Minibinder design against a Spongiibacteraceae polyketide cyclase/dehydrase and lipid transport protein

This site posed a problem of mixed chemistry. A helical stretch of the target and its neighbouring loops presented methionines, prolines and a tryptophan among charged side chains, so a binder had to cover greasy surface while accommodating the charges beside it. All structures and binding outcomes here were estimated by computation, and none was measured.

Target sequence: MIIATFIDNGWTRKMVNVHLARDFDIAADKVWALLEDFGNISWAPGIDKTEVIGEGVGMTRRLHIAGMEPIDEVLTAMDKSAMTFSYNIPRGIPMPVTDYSANAKVTPLGEGRCHVDWYGRAEPVGISEKELGAMLTGTYEMLLQWIHDHLTAA

Starting binder, 70 residues: MSEKKIKQIKRAIKIMRRIIRAVIEDVEEEEEEEDEEDDEDEEKKEEIIRRILKVAKFFLFMIKFFFALL

A model of the two together, with the target as the first chain:
Amino acid sequence: MIIATFIDNGWTRKMVNVHLARDFDIAADKVWALLEDFGNISWAPGIDKTEVIGEGVGMTRRLHIAGMEPIDEVLTAMDKSAMTFSYNIPRGIPMPVTDYSANAKVTPLGEGRCHVDWYGRAEPVGISEKELGAMLTGTYEMLLQWIHDHLTAA
Amino acid sequence: MSEKKIKQIKRAIKIMRRIIRAVIEDVEEEEEEEDEEDDEDEEKKEEIIRRILKVAKFFLFMIKFFFALL
Repeated sequence: MIIATFIDNGWTRKMVNVHLARDFDIAADKVWALLEDFGNISWAPGIDKTEVIGEGVGMTRRLHIAGMEPIDEVLTAMDKSAMTFSYNIPRGIPMPVTDYSANAKVTPLGEGRCHVDWYGRAEPVGISEKELGAMLTGTYEMLLQWIHDHLTAA
Repeated sequence: MSEKKIKQIKRAIKIMRRIIRAVIEDVEEEEEEEDEEDDEDEEKKEEIIRRILKVAKFFLFMIKFFFALL
């Protein structure tokens, strides 16, 4: 099967694409202010230390979690007026994948509400597309809940 | 009192259950292929085990992420 798959689909990548969205009873500018500060990952629990390398597009946030290799997340694009940003994880991603990248968008809904979209894509390594889809979906459900909990604390 | 921590733990469990379901569905599909080939293939069993271990490693990462708040 491997040779037949390579010959038949040798130039076709099996990227898994995931999209999660969530409405927040929180104004778009409050959510965006949190996310546009790419070096500030304090809304995500469980990170022991964060190193910030560089500024603007190309900057890295290096996340240290006890017992793990550091995770490097690199800002690849940001449009502040559209409230969108993109990043990849070239090193330390704790999922069996290659070529991971993601992007998010905040959209005002009026009345102190907003809509947040989170998109991700990666090629699975040694796991099925269905398994990776569940991992990415779960990750983005966690991220969106963490953002909510951070902004509604106090 | 850690009401927020309990809530986060419950969410992690829900997410992990969904991932486990995906693994079970994949294993069931692969068992059907094995039946068509007549014999159990030791190499295929090893591949399935390696895949389960990769998912388990991701679960340990999630557990650390959620429980590190304790």

The binder's first helix ran along the target helix bearing Lys130, Glu131, Met135, Glu141 and Met142. Its second helix met the same stretch and the loops around target Pro45, Met68 and Pro94. Each step made substitutions in the binder and was compared with the parent, the best design up to then.

Following p.Gln8His/p.Ile15Val/p.Phe61Tyr/p.Phe66Leu, the binder was predicted to bind about as tightly as the parent, which was retained. His8 engaged target Trp146 and Asp149, which glutamine had only grazed, while Leu66 lost hold of target Met142. Val15 and Tyr61 kept the existing packing. Gain and loss may have cancelled.

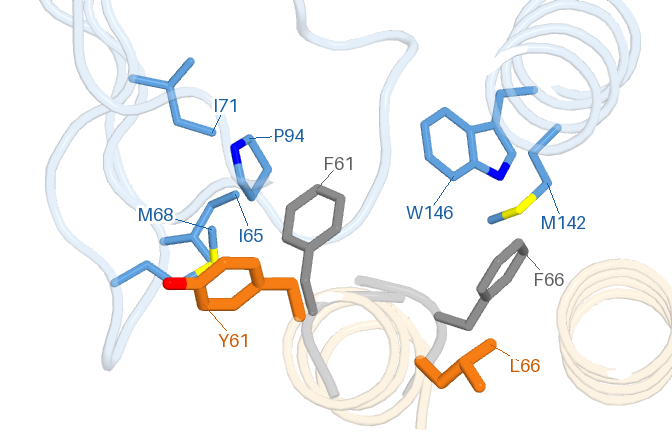
Binder p.Phe61Tyr/p.Phe66Leu near target Met68, Pro94 and Met142, with old side chains gray, new ones orange and target residues blue. Each close-up shows one of several predicted models, with close polar atoms joined by dashes; the text counts only contacts that most of the models share.

With p.Glu25Asp/p.Asp26Met/p.Phe61His/p.Phe66Tyr, predicted affinity fell sharply, and no reliable binding arrangement emerged. In the parent, Glu25 and Asp26 both paired with target Lys130, and the phenylalanines covered nonpolar surface. Shortening one acid, removing the other and making both rings more polar could each have contributed.

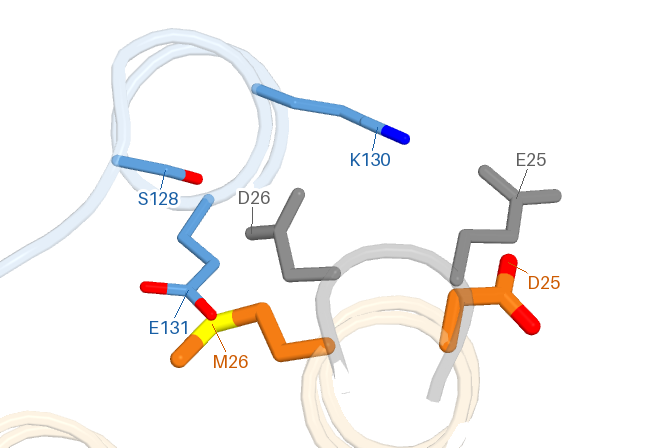
Binder p.Glu25Asp/p.Asp26Met, overlaid on the parent's pose, near target Ser128, Lys130 and Glu131.

As far as predicted binding went, p.Glu29Asp/p.Met62Gln was strongly detrimental, leaving the binder's placement uncertain. Glu29 had formed a salt bridge with target Lys130, and Met62 had rested against target Met142. An amide probably suited that greasy spot poorly, although the shorter acid could also have mattered.

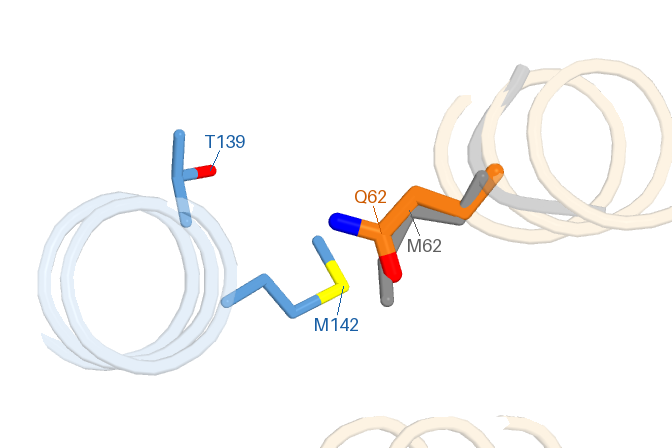
Binder p.Met62Gln near target Thr139 and Met142.

The pair p.Ile19Val/p.Arg51Lys appeared to improve modelled binding and was carried forward. Val19 still packed against target Ala134 and Met135, and Lys51 preserved the contact with target Ile127 and the salt bridge to Glu131. Elsewhere, binder Lys64 reached target Ile65 and binder Ile15 lost target Met142. These modest changes did not clearly explain the gain.

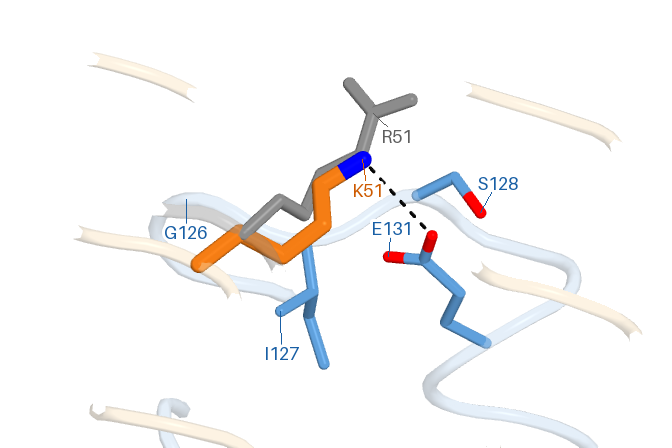
Binder p.Arg51Lys near target Ile127, Ser128 and Glu131.

The expected effect of p.Ala22Val on affinity was beneficial, and this variant became the parent. Like alanine, valine on the first helix lay against target Lys130 and Glu131. Its extra methyl groups presumably covered the hydrocarbon stems of those charged residues more fully.

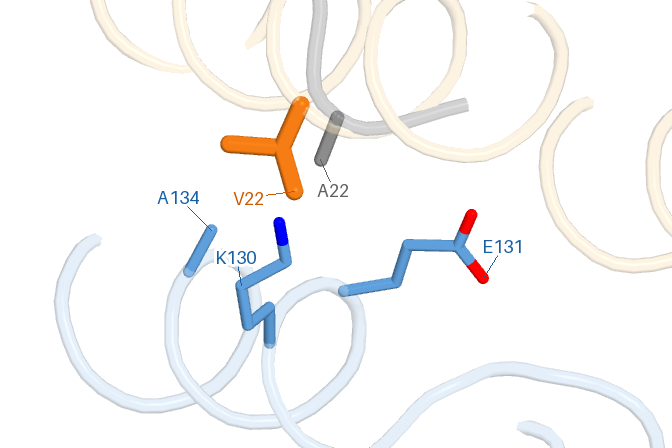
Binder p.Ala22Val near target Lys130, Glu131 and Ala134.

Following p.Gln8Phe/p.Arg18Glu/p.Val22Ile/p.Phe58Glu, the binder was predicted to bind far less tightly, with no dependable pose. Gln8 had hydrogen-bonded to target Asp149, which phenylalanine could not do. Glu18 put a like charge where arginine had paired with target Glu141, and Glu58 put a charge where a ring had covered target Met95 and Met135. Any of these could have obscured the effect of Ile22.

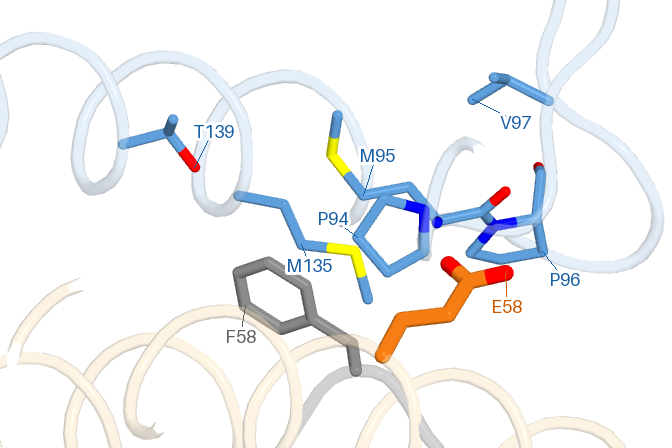
Binder p.Phe58Glu, overlaid on the parent's pose, near target Met95, Pro96 and Met135.

With p.Arg11Asp/p.Val23Leu/p.Lys51Arg/p.Phe65Tyr, computed affinity fell and the binder shifted on the target. Asp11 lost the packing on target Gln145 and sat near the like charge of Asp149. Leu23 moved from target Glu131 to Lys130, and Arg51 lacked lysine's salt bridge. Tyr65 left target Pro45, Met142 and Trp146 for Gly67 and Met68. Repulsion and displaced packing both seemed plausible causes.

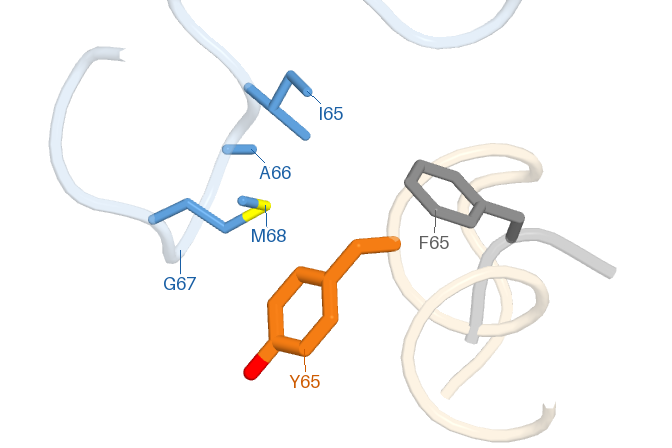
Binder p.Phe65Tyr near target Gly67 and Met68, with the parent overlaid on the new pose.

For predicted binding, p.Phe61Leu was detrimental. The ring on the second helix had spanned target Ile65, Met68 and Pro94, whereas leucine reached only Met68. Neighbouring binder residues picked up contacts with target Pro94 and Pro96, but apparently could not make up for a broad aromatic side chain.

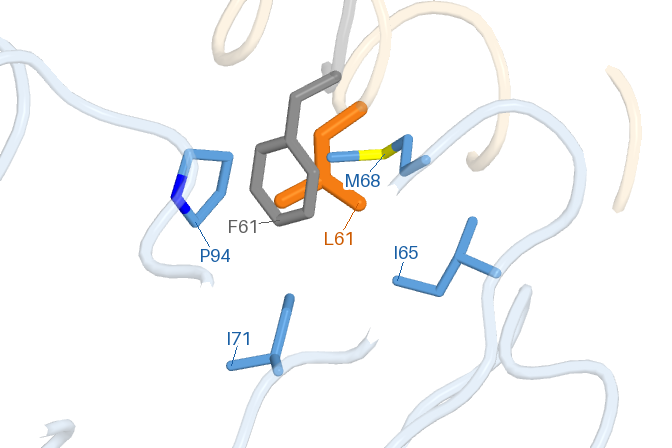
Binder p.Phe61Leu near target Ile65, Met68 and Pro94.

The set p.Val19Leu/p.Asp26Asn/p.Lys54Val/p.Ala68Pro appeared to impair modelled binding severely. Leu19 kept valine's partners, but Asn26 gave up the hydrogen bond to target Ser128 and the salt bridge to Lys130. Short Val54 retained target Pro96 while losing the loop from Val125 to Ile127. Pro68 scarcely met target Gly46, where alanine had packed, and may have strained the binder's helix.

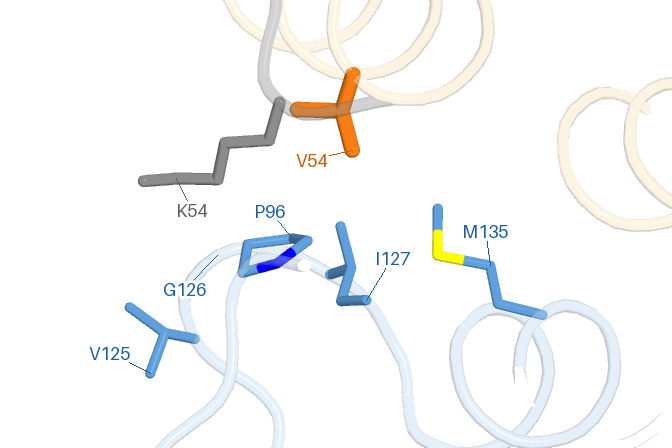
Binder p.Lys54Val near target Pro96, Val125, Gly126 and Ile127.

The expected effect of p.Arg18Lys/p.Val22Tyr/p.Asp26Asn/p.Phe58Leu was strongly detrimental, and the complex could not be modelled with confidence. Lys18 conserved the charge facing target Glu141, but Asn26 again removed an acid beside target Lys130. Tyrosine may have been too bulky for valine's place, and leucine too small to cover target Met95 and Met135.

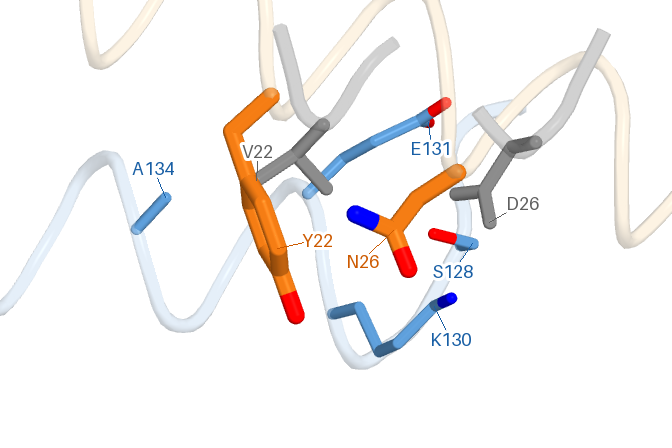
Binder p.Val22Tyr/p.Asp26Asn, overlaid on the parent's pose, near target Ser128, Lys130 and Glu131.

Following p.Arg11Phe/p.Met62Ile, the binder was predicted to bind about as well as the parent, which stayed in place. Phe11 added target Glu141 to the existing contact with Gln145, and Ile62 still packed against target Met142. Together with the earlier glutamine variant, this suggested that position 62 needed nonpolar character more than methionine itself.

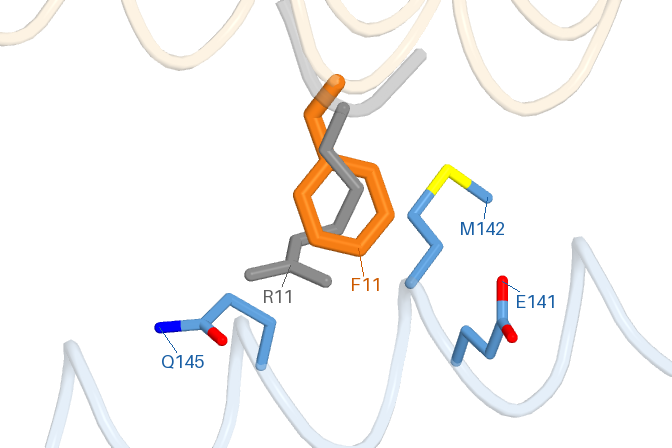
Binder p.Arg11Phe near target Glu141, Met142 and Gln145.

With p.Arg11Leu/p.Val23Thr/p.Lys57Arg/p.Phe65Ile, predicted affinity held roughly steady, and the variant was not kept. Leu11 extended its packing to target Met142, and Thr23 replaced simple packing with a hydrogen bond to target Glu131. Binder Ile65 kept target Pro45 and Trp146 but lost Met142, and binder Asp26 lost its salt bridge. Position 57 made no lasting contact with either side chain.

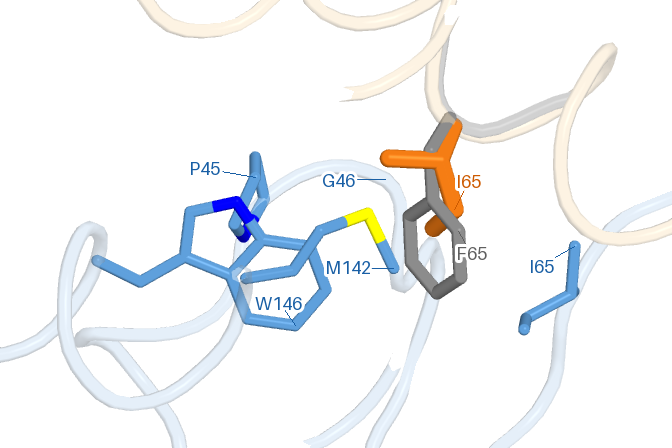
Binder p.Phe65Ile near target Pro45, Met142 and Trp146.

As far as computed binding went, p.Arg11Leu/p.Ile15Val/p.Val23Thr/p.Lys54Leu was beneficial, and it supplied the new parent. Leu11 lay across target Glu141, Met142 and Gln145, Val15 stayed on Gly138 and Met142, and Thr23 bonded to Glu131. Leu54 kept target Pro96, Gly126 and Ile127, most of lysine's reach, without bringing a charge there. Binder Lys4 gained hydrogen bonds to target Thr152, while binder Asp26 again lost its salt bridge. Since Leu11 and Thr23 had also featured in the previous step, the other differences probably mattered, though none was isolated.

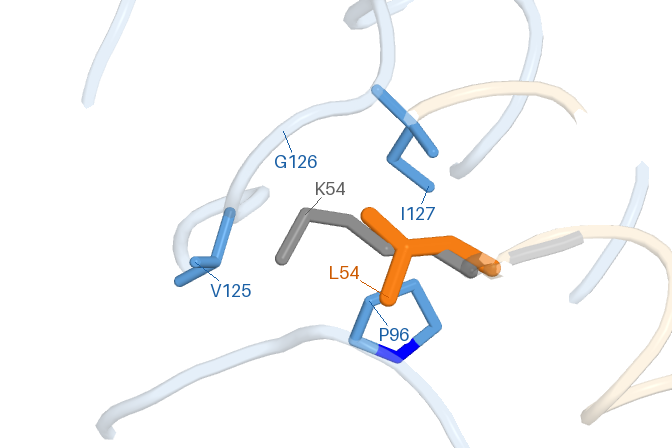
Binder p.Lys54Leu near target Pro96, Gly126 and Ile127.

The substitution p.Phe61Trp appeared to have little effect on modelled binding and was set aside. The indole kept target Met68 and Pro94 but lost target Ile65, so its greater size brought no new partners.

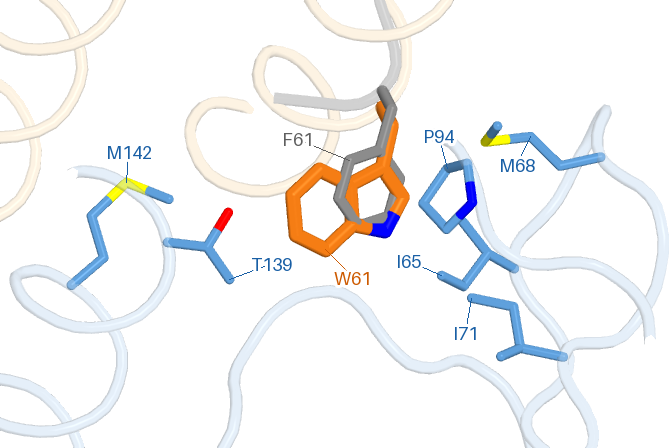
Binder p.Phe61Trp near target Ile65, Met68 and Pro94.

The expected effect of p.Lys7Arg/p.Asp38Gly/p.Phe61Trp/p.Phe65Ile was beneficial, and the set was carried forward. Arg7 kept lysine's contact with target Gln145 and added a salt bridge to Asp149. Trp61 now reached target Thr139 and Met142 as well as Met68 and Pro94, while binder Ile65 held target Trp146 but released Pro45. The smaller residue at 65, a helical turn away, may have made room for the indole. Gly38, in the binder's loop, had no stable target contact.

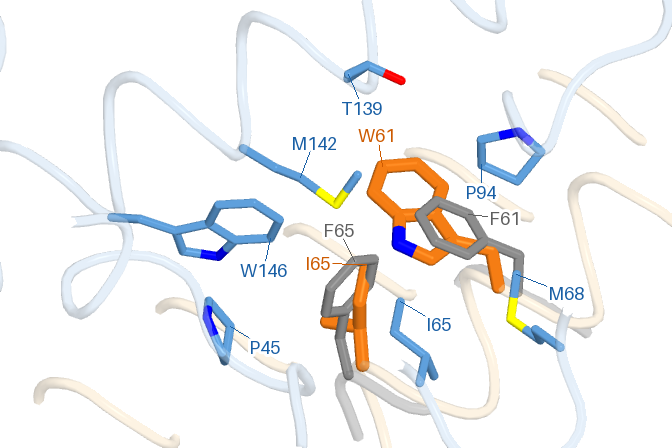
Binder p.Phe61Trp/p.Phe65Ile near target Met68, Pro94, Thr139, Met142 and Trp146.

Following p.Leu11Arg/p.Val15Ile/p.Lys51Arg/p.Lys64Pro, the binder was predicted to bind much less tightly. Arg11 traded packing on target Glu141 and Met142 for a salt bridge to Asp149, and binder Lys4 lost its backbone hydrogen bonds to the target. Ile15 and Arg51 kept their partners. Pro64 touched target Pro45 but forfeited lysine's bond to the backbone of target Ala66, and probably disturbed the second helix.

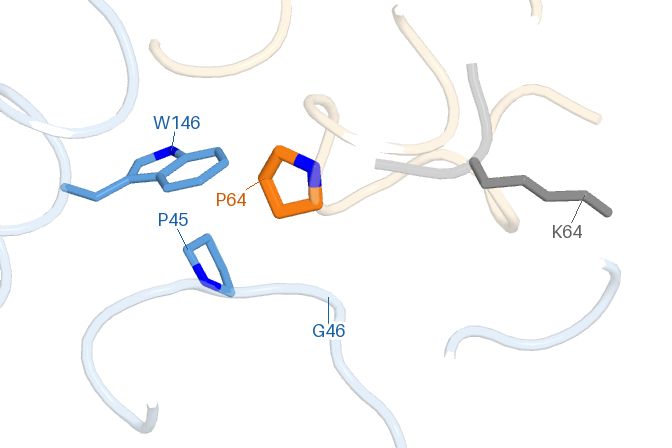
Binder p.Lys64Pro near target Pro45, Gly46 and Trp146, with the parent overlaid on the new pose.

With p.Arg7Tyr/p.Leu11Met/p.Glu25Asp/p.Leu69Tyr, computed affinity fell. Tyr7 lost the salt bridge to target Asp149, and binder Lys4 lost its bond to that residue's backbone. Met11 matched leucine's contacts, and position 25 stayed clear of the target. A new hydrogen bond from Tyr69 to target Trp146 apparently did not compensate.

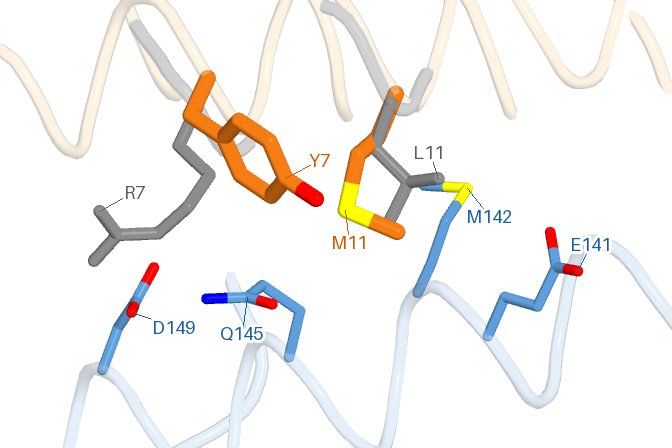
Binder p.Arg7Tyr/p.Leu11Met near target Glu141, Met142, Gln145 and Asp149.

For predicted binding, p.Lys4Met/p.Ile49Ser was about neutral, so the parent stood. Met4 packed against target Asp149 and Ala153 in place of lysine's hydrogen bonds to the backbone of Asp149 and Thr152, suggesting that those bonds were dispensable. Neither residue at position 49 engaged the target steadily.

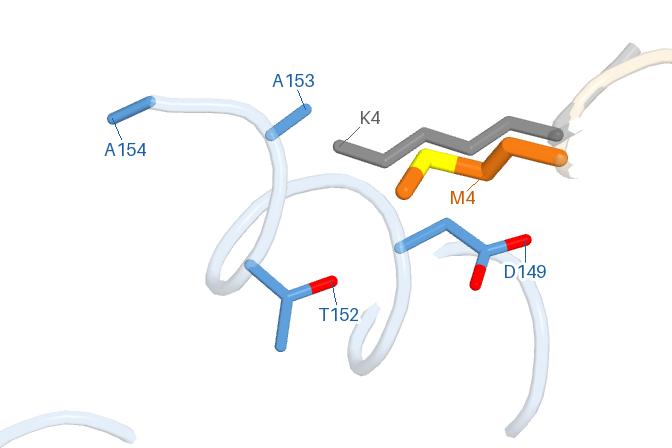
Binder p.Lys4Met near target Asp149, Thr152 and Ala153.

The best design overall came from the step that introduced Arg7, Gly38, Trp61 and Ile65. It was predicted to bind far better than the starting binder, with a confidently modelled interface.

Final binder: MSEKKIRQIKLAIKVMRRVIRVTIEDVEEEEEEEDEEGDEDEEKKEEIIRKILLVAKFFLWMIKIFFALL

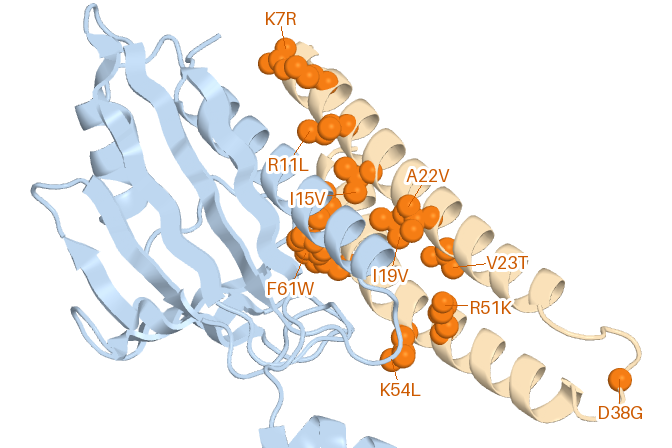
The final complex, with the target pale blue, the binder pale orange and side chains that differ from the start as orange spheres.

The predictions favored a nonpolar core over the target's methionines and nearby loops. On the binder's first helix, this meant leucine at 11 and compact valines at 15, 19 and 22. On the second, it meant Leu54 by target Pro96, Phe58 over target Met95 and Met135, a nonpolar residue at 62, and an aromatic ring at 61, with tryptophan doing best in a set that included isoleucine at 65. Only the preferences for valine over alanine at 22 and for a ring over leucine at 61 rested on single substitutions.

Around that core, the predictions favored matched polar partners: binder Arg7 and Gln8 for target Asp149, Arg18 for target Glu141, Thr23 and Lys51 for target Glu131, Asp26 for target Ser128, and Lys64 for the backbone of target Ala66. Judging from combined substitutions, they disfavored acids facing target Glu141 or Asp149, polar residues at 58 or 62, replacement of Asp26, and proline in the second helix.